Interviewer: The target is an antibiotic biosynthesis monooxygenase from Pseudomonadota. The site mixes greasy side chains with acids and lysines across helices, strands and loops. How does a binder cover the nonpolar parts without stranding charges away from water?

The target sequence is: MPISIVSKLTCKDGKQAEMVLALKAMRTAVQENEPGTIFFLIHKCRKDPVAYYIVEQYADEEAGDAHGKSDAFKKSVDSLHEVVDKPPEHFSMDLIV

The starting minibinder, 87 residues long, is: SNLTPEQERIYKRMKEVAYEVILEELLAGGMEPDRAKRSAERLARATEGPVYMLFVWLMRDKTPPTDEEMRAYVREDLKPFIDQALQ

Co-folded model of the target and the binder:
């Protein structure tokens, strides 16, 4: 059963370019190293100029666990901490269709 | 690892706290104890990413969080995962 996660990241004002670079690096690492990932997509919110949403889908729980444990994930998180304005929000979902 | 030994200790403790908090909340929500233990083990694995993100955010202040502070932050951050497991 595929698992979807949506994460909301709130960027420090003026750090949007750095946020985008860090998130793109994470996407590249996922695409290169994590074959169980169905998609990993980064979105800028239209109404809130500092809000970014990552929409992720994994083939199963094991693929999602592998992402969360990966060194590439941790390195990307290390680069994000200086540009994030508050703790990320997470929503975990099962795919219906 | 880029973590200092103290940071590694704190991160290891935060993973333990995540399991403890999940189990406490599942039990409080009425889940049968053996099922709650299995679910807490599963959710602790599933939330390792979120827990690491929270850890990095907490370390920005350079003052280590107390155990009570860790529990409060972890409970809030993992609430969506816990609530879904109770449904």
């Amino acid at each position: 059963m595929p698992i979807s996660i949506v994460s909301k990241l709130t960027c420090k004002d003026g750090k949007q370019a750095e946020m985008v670079l860090a998130l793109k690096a994470m996407r590249t690492a996922v695409q290169e190293n994590e074959p169980g990932t169905i998609f990993f997509l980064i979105h800028k919110c239209r109404k809130d100029p500092v809000a970014y949403y990552i929409v992720e889908q994994y083939a199963d729980e094991e693929a999602g666990d592998a992402h969360g444990k990966s060194d590439a994930f941790k390195k990307s998180v290390d680069s994000l901490h200086e540009v994030v304005d508050k703790p990320p929000e997470h929503f975990s979902m099962d795919l219906i269709v | 690892s880029n973590l200092t030994p103290e940071q590694e200790r704190i991160y290891k403790r935060m993973k333990e706290v995540a399991y403890e908090v999940i189990l406490e909340e599942l039990l409080a929500g009425g889940m049968e104890p053996d099922r709650a233990k299995r679910s807490a083990e599963r959710l602790a694995r599933a939330t390792e990413g979120p827990v690491y993100m929270l850890f990095v955010w907490l370390m920005r202040d350079k003052t280590p969080p107390t155990d009570e502070e860790m529990r409060a932050y972890v409970r809030e951050d993992l609430k969506p995962f816990i609530d879904q497991a109770l449904q």

Designer: It needs to match both shape and polarity. Initially, its second helix supplies most contacts, with help from the third. All structures and outcomes here come from a model, so they are plausible predictions that remain untested.

Interviewer: What happens in the first step, with D77Q and Q84Y on the binder's third helix?

Designer: The pair ranks lower than the start. D77 only grazes target P88 and H90, and Q84 brushes target S92, M93 and D94. The variant cannot be placed reliably, and those faint contacts do not explain why.

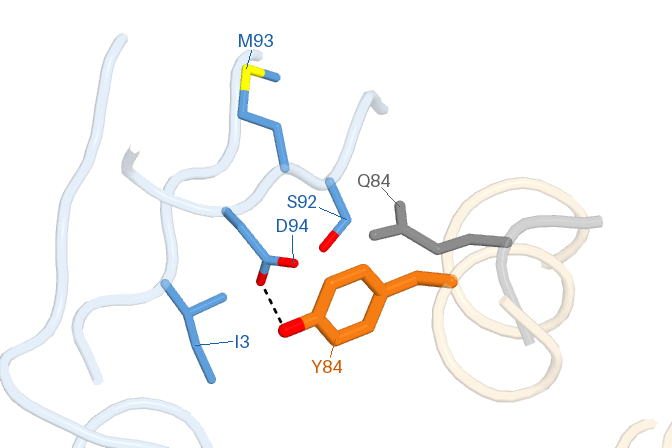
Q84Y near target S92, M93 and D94, with the old side chain gray, the new one orange and target residues blue. Here and below, any dashes link polar atoms that lie close in one sampled model; only those that persist from model to model count as bonds in the text.

Interviewer: And R42H with R45W, on the second helix?

Designer: Predicted affinity falls. R42 forms salt bridges with target E61 and D65, while R45 lies at the fringe of target D65 and K69. The new pose is uncertain, but removing two positive charges beside acids is a plausible cost.

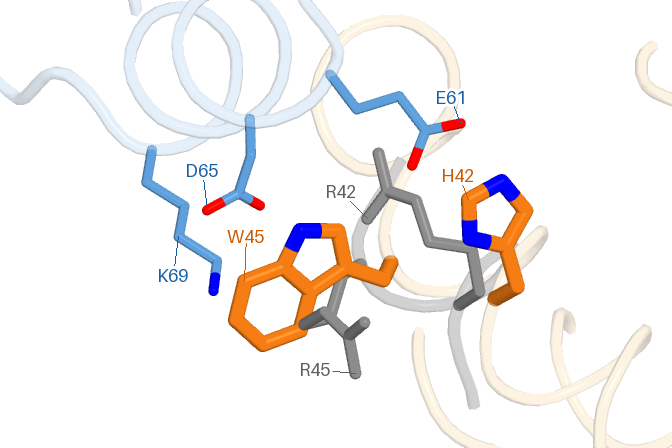
R42H and R45W with target E61, D65 and K69.

Interviewer: What about P50T alone?

Designer: It is inferior by the score. Binder P50 rests against target H90, and threonine leaves no dependable pose. Proline's compact ring may matter for fit or for local backbone shape.

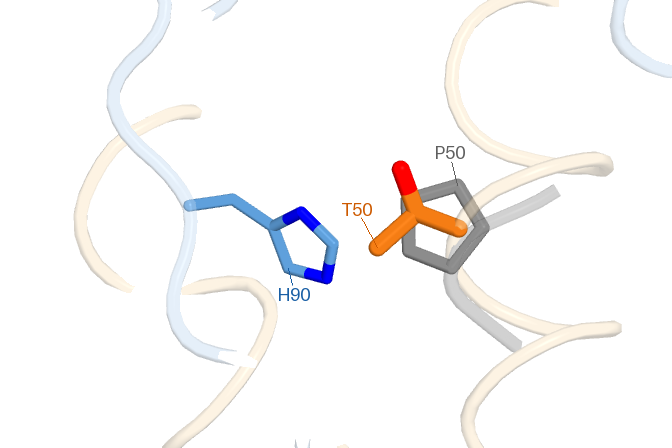
P50T beside target H90.

Interviewer: How does W57F fare?

Designer: It ranks higher and becomes the current lead. Tryptophan touches target K86 and P87; phenylalanine keeps both and adds V84 and P88, so the smaller ring seems to sit better against this loop. Binder E48, V56 and R60 also gain contacts, although M53 loses target P88.

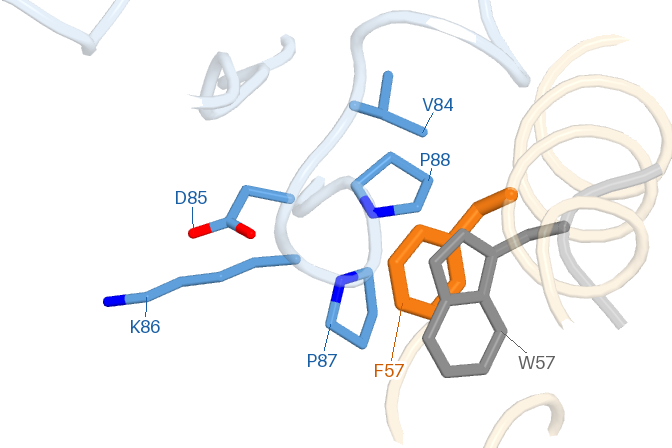
W57F against the target loop from V84 to P88.

Interviewer: On that background, R42K with F81K?

Designer: The predicted effect is negative. Binder R42 pairs with target E61, and F81 leans on target H90 and S92. With no trustworthy pose, the cause could be lysine's shorter reach at 42, the charge at 81, or both.

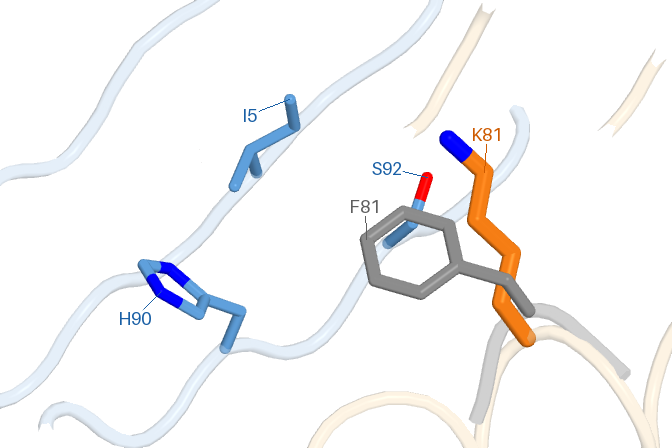
F81K near target I5, H90 and S92.

Interviewer: What do P50H and Y73L do together?

Designer: Predicted affinity falls sharply. The rings they replace contact target H90 and P87, respectively, and the variant's placement is unresolved. This echoes P50T, though Y73L could contribute.

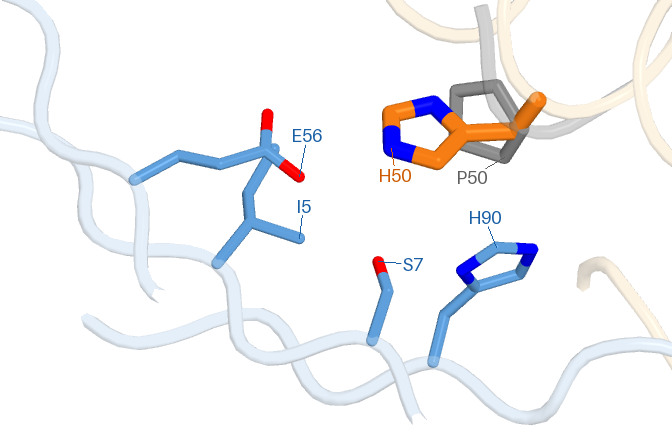
P50H among target I5, S7, E56 and H90.

Interviewer: And D77Y with P80R?

Designer: The pair is superior by the score, and both are carried forward. Binder D77 hydrogen-bonds to target H90. Tyrosine keeps that bond, lies against P87, P88 and H90, and bonds to the P88 backbone. Binder P80 scarcely reaches target H90, whereas arginine bonds to its backbone and touches F91. Contacts also shift around binder E48, M53 and F57. Both new residues plausibly help by engaging the target's strand edge, but their shares are unknown.

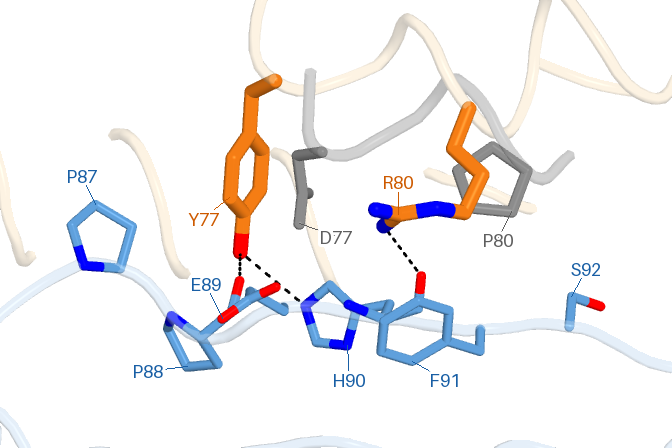
D77Y and P80R along target P87 to S92.

Interviewer: Next, E48D and R80K, which both preserve charge?

Designer: They rank far lower than the current lead. Binder E48 touches target K69, and R80 meets target H90 and F91. The new arrangement is unclear, but both replacements are shorter, so reach may matter at either position.

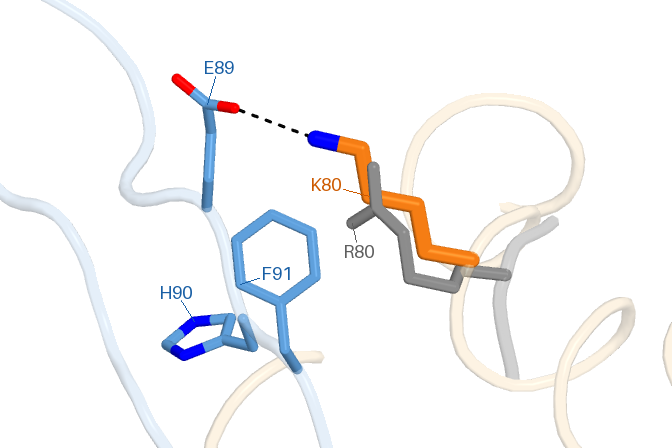
R80K beside target E89, H90 and F91.

Interviewer: What does reversing a charge with R60E do?

Designer: It is predicted to weaken binding. Arginine's salt bridge to target D78 gives way to a contact between glutamate and target H81, and binder F57 loses target P88. Losing the ion pair is a likely contributor.

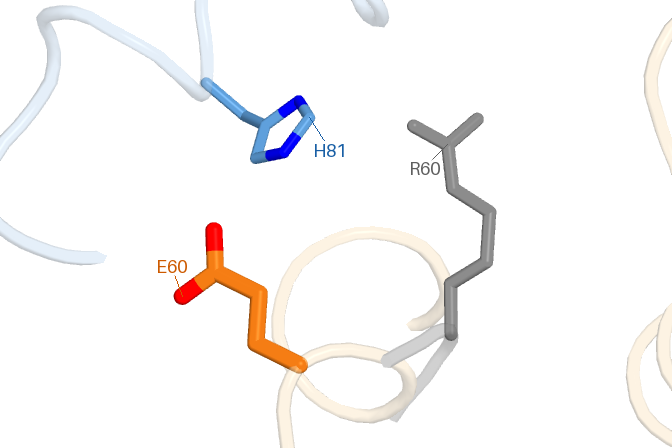
R60E near target H81, with the old binder laid onto the new pose.

Interviewer: And F57L?

Designer: That ranks lower. Leucine retains target H81, V84 and P87 but misses K86 and P88. Binder M53 also loses target F73 and H90, and R60 its salt bridge. Given W57F, a mid-sized flat ring appears to suit this loop best.

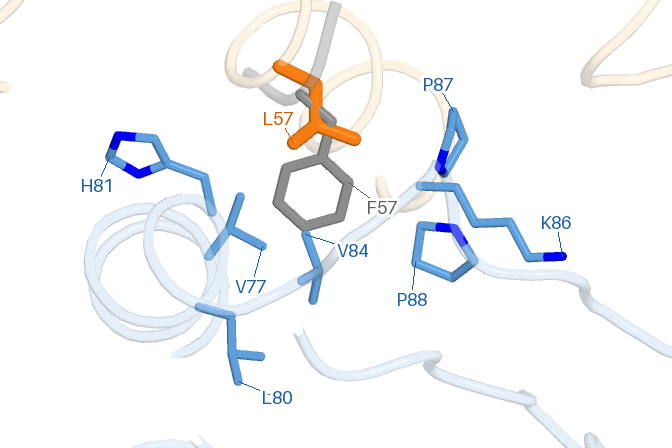
F57L among target H81, V84, K86, P87 and P88.

Interviewer: What about an uncharged chain at 60, R60M?

Designer: The predicted effect is strongly negative, and the pose is in doubt. Methionine cannot form the salt bridge to target D78. Yet it fares worse than glutamate, so charge alone is no explanation; a polar tip may matter too.

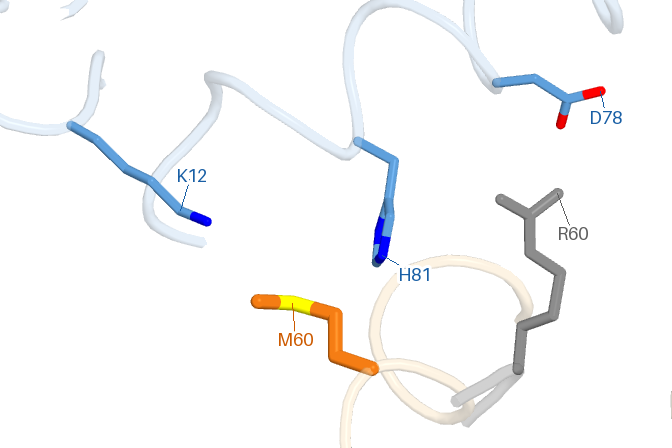
R60M near target K12, D78 and H81, with the variant laid onto the earlier design's pose.

Interviewer: How about Y52H?

Designer: It is far inferior by the score. Tyrosine lies against target K74 and V77 and hydrogen-bonds to D78. The variant has no settled position; histidine is probably too short to do both jobs.

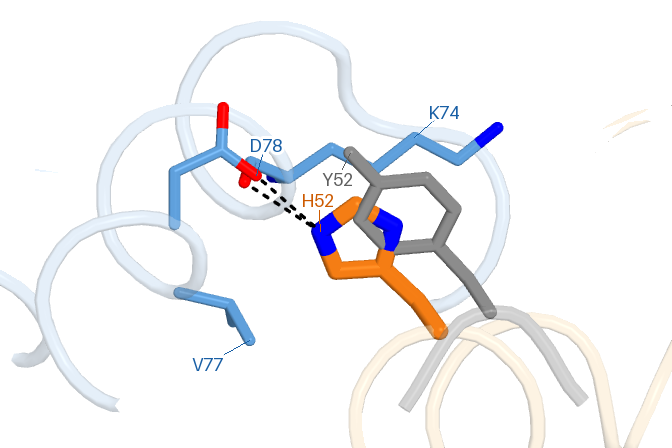
Y52H with target K74, V77 and D78.

Interviewer: What comes of L54R?

Designer: Predicted affinity falls steeply. Leucine makes only glancing contact with target P87, which hardly explains it, and no reliable pose emerges. Arginine might disturb the binder's own core.

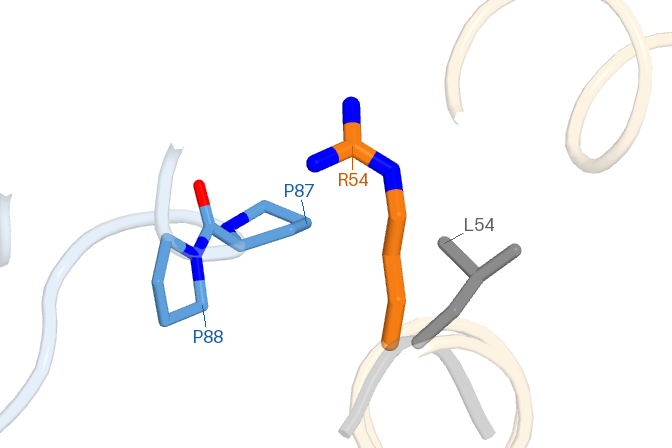
L54R near target P87 and P88, with the variant laid onto the earlier design's pose.

Interviewer: And R42M combined with E48R?

Designer: They rank much lower. Binder R42 contacts target E61, and E48 contacts target K69. The model cannot place the variant, but this removes a positive charge near an acid and adds one near a lysine. Either could hurt.

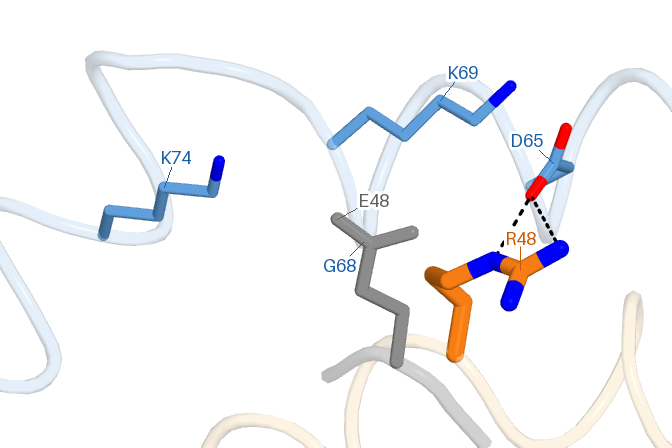
E48R near target D65, G68, K69 and K74.

Interviewer: What does M53W do?

Designer: It is predicted to strengthen binding greatly, and becomes the current lead. Methionine touches target F73, V77, P88 and H90. Tryptophan gives up H90 but adds L9, L80, H81 and V84, apparently filling a largely hydrophobic hollow. Binder Y52 gains target F73, and F57 trades target P88 for D85. The gain comes even though binder R60 loses its salt bridge and approaches the like-charged target K12.

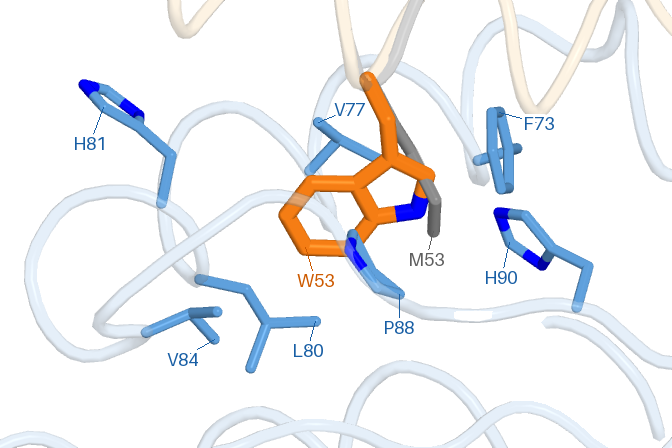
M53W among target F73, V77, L80, H81, V84, P88 and H90.

Interviewer: With that in place, R38E?

Designer: Predicted affinity is essentially unchanged, so the current lead stays. Neither residue keeps a lasting contact with the target, which probably explains the tolerance.

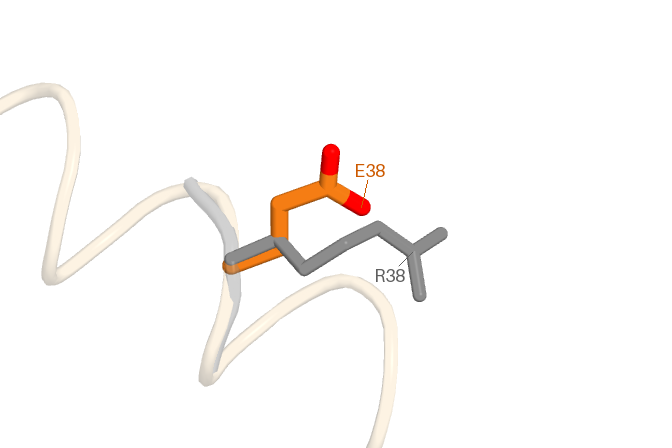
R38E, with no target residue close enough to be drawn.

Interviewer: And F81Q?

Designer: It ranks about level and is not kept. Phenylalanine's contact with target H90 becomes a hydrogen bond to that residue's backbone, seemingly an even trade.

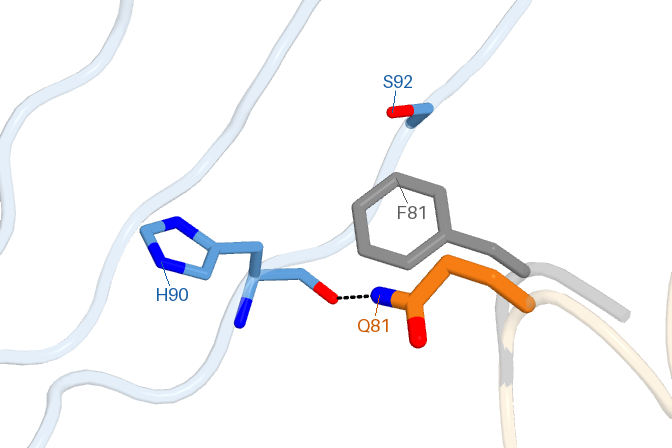
F81Q beside target H90 and S92.

Interviewer: What about Q7G, in the binder's first helix?

Designer: The predicted effect is neutral, and Q7 stays. Neither residue steadily engages the target, and any cost of glycine to the helix does not show.

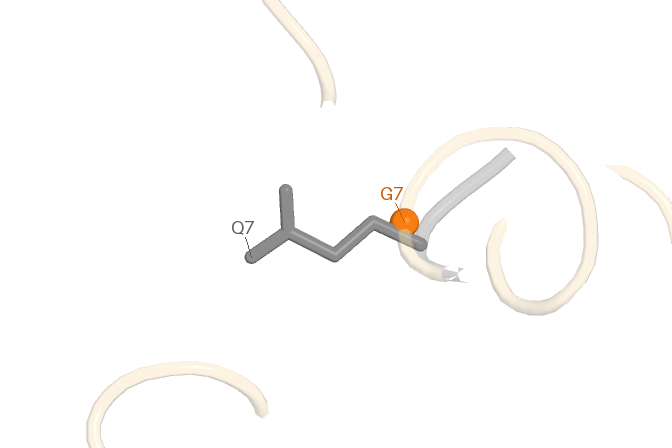
Q7G, with no target residue near enough to show.

Interviewer: And Y11D?

Designer: It is about equal by the score, so Y11 remains. Tyrosine's contact with target K74 disappears, and binder K15 ends up near that same lysine. The contact appears dispensable.

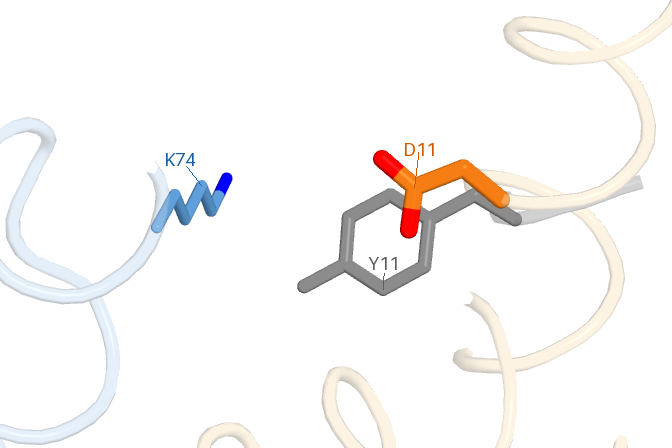
Y11D near target K74.

Interviewer: Which design comes out best overall?

Designer: The one carrying W57F, D77Y, P80R and M53W. It ranks far higher than the start, and its interface is modelled with confidence.

Its sequence is: SNLTPEQERIYKRMKEVAYEVILEELLAGGMEPDRAKRSAERLARATEGPVYWLFVFLMRDKTPPTDEEMRAYVREYLKRFIDQALQ

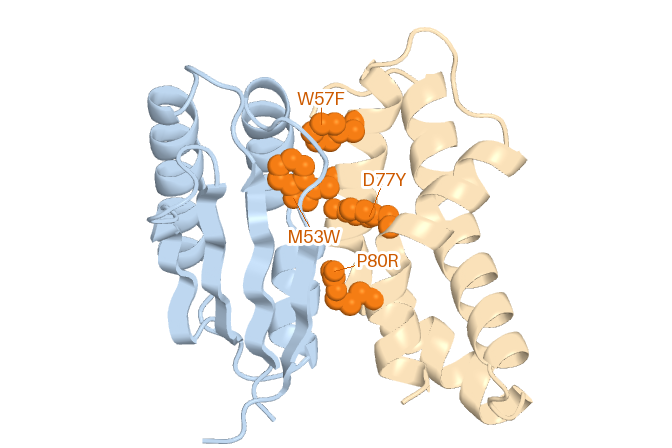
The whole final complex, with the target pale blue, the binder pale orange and side chains that differ from the start as orange spheres.

Interviewer: So what does this target want from a binder?

Designer: The predictions favor an aromatic center: tryptophan at binder 53 in the hollow around target F73, V77 and L80, phenylalanine at 57 against the V84 to P87 loop, and tyrosine at 52 reaching target D78. Along the target strand, they favor proline at binder 50 beside H90, with tyrosine at 77 and arginine at 80 together bonding to the backbone.

At the rim, they favor keeping binder R42 near target E61 and D65, and E48 near target K69, though that evidence comes from paired substitutions. Arginine also leads at 60, but its alternatives predate W53. Binder positions 7, 11, 38 and 81 each tolerate the substitution made there alone. The predictions argue against smaller side chains in place of Y52 or F57, replacing P50, putting arginine at 54, and shortening E48 and R80 together.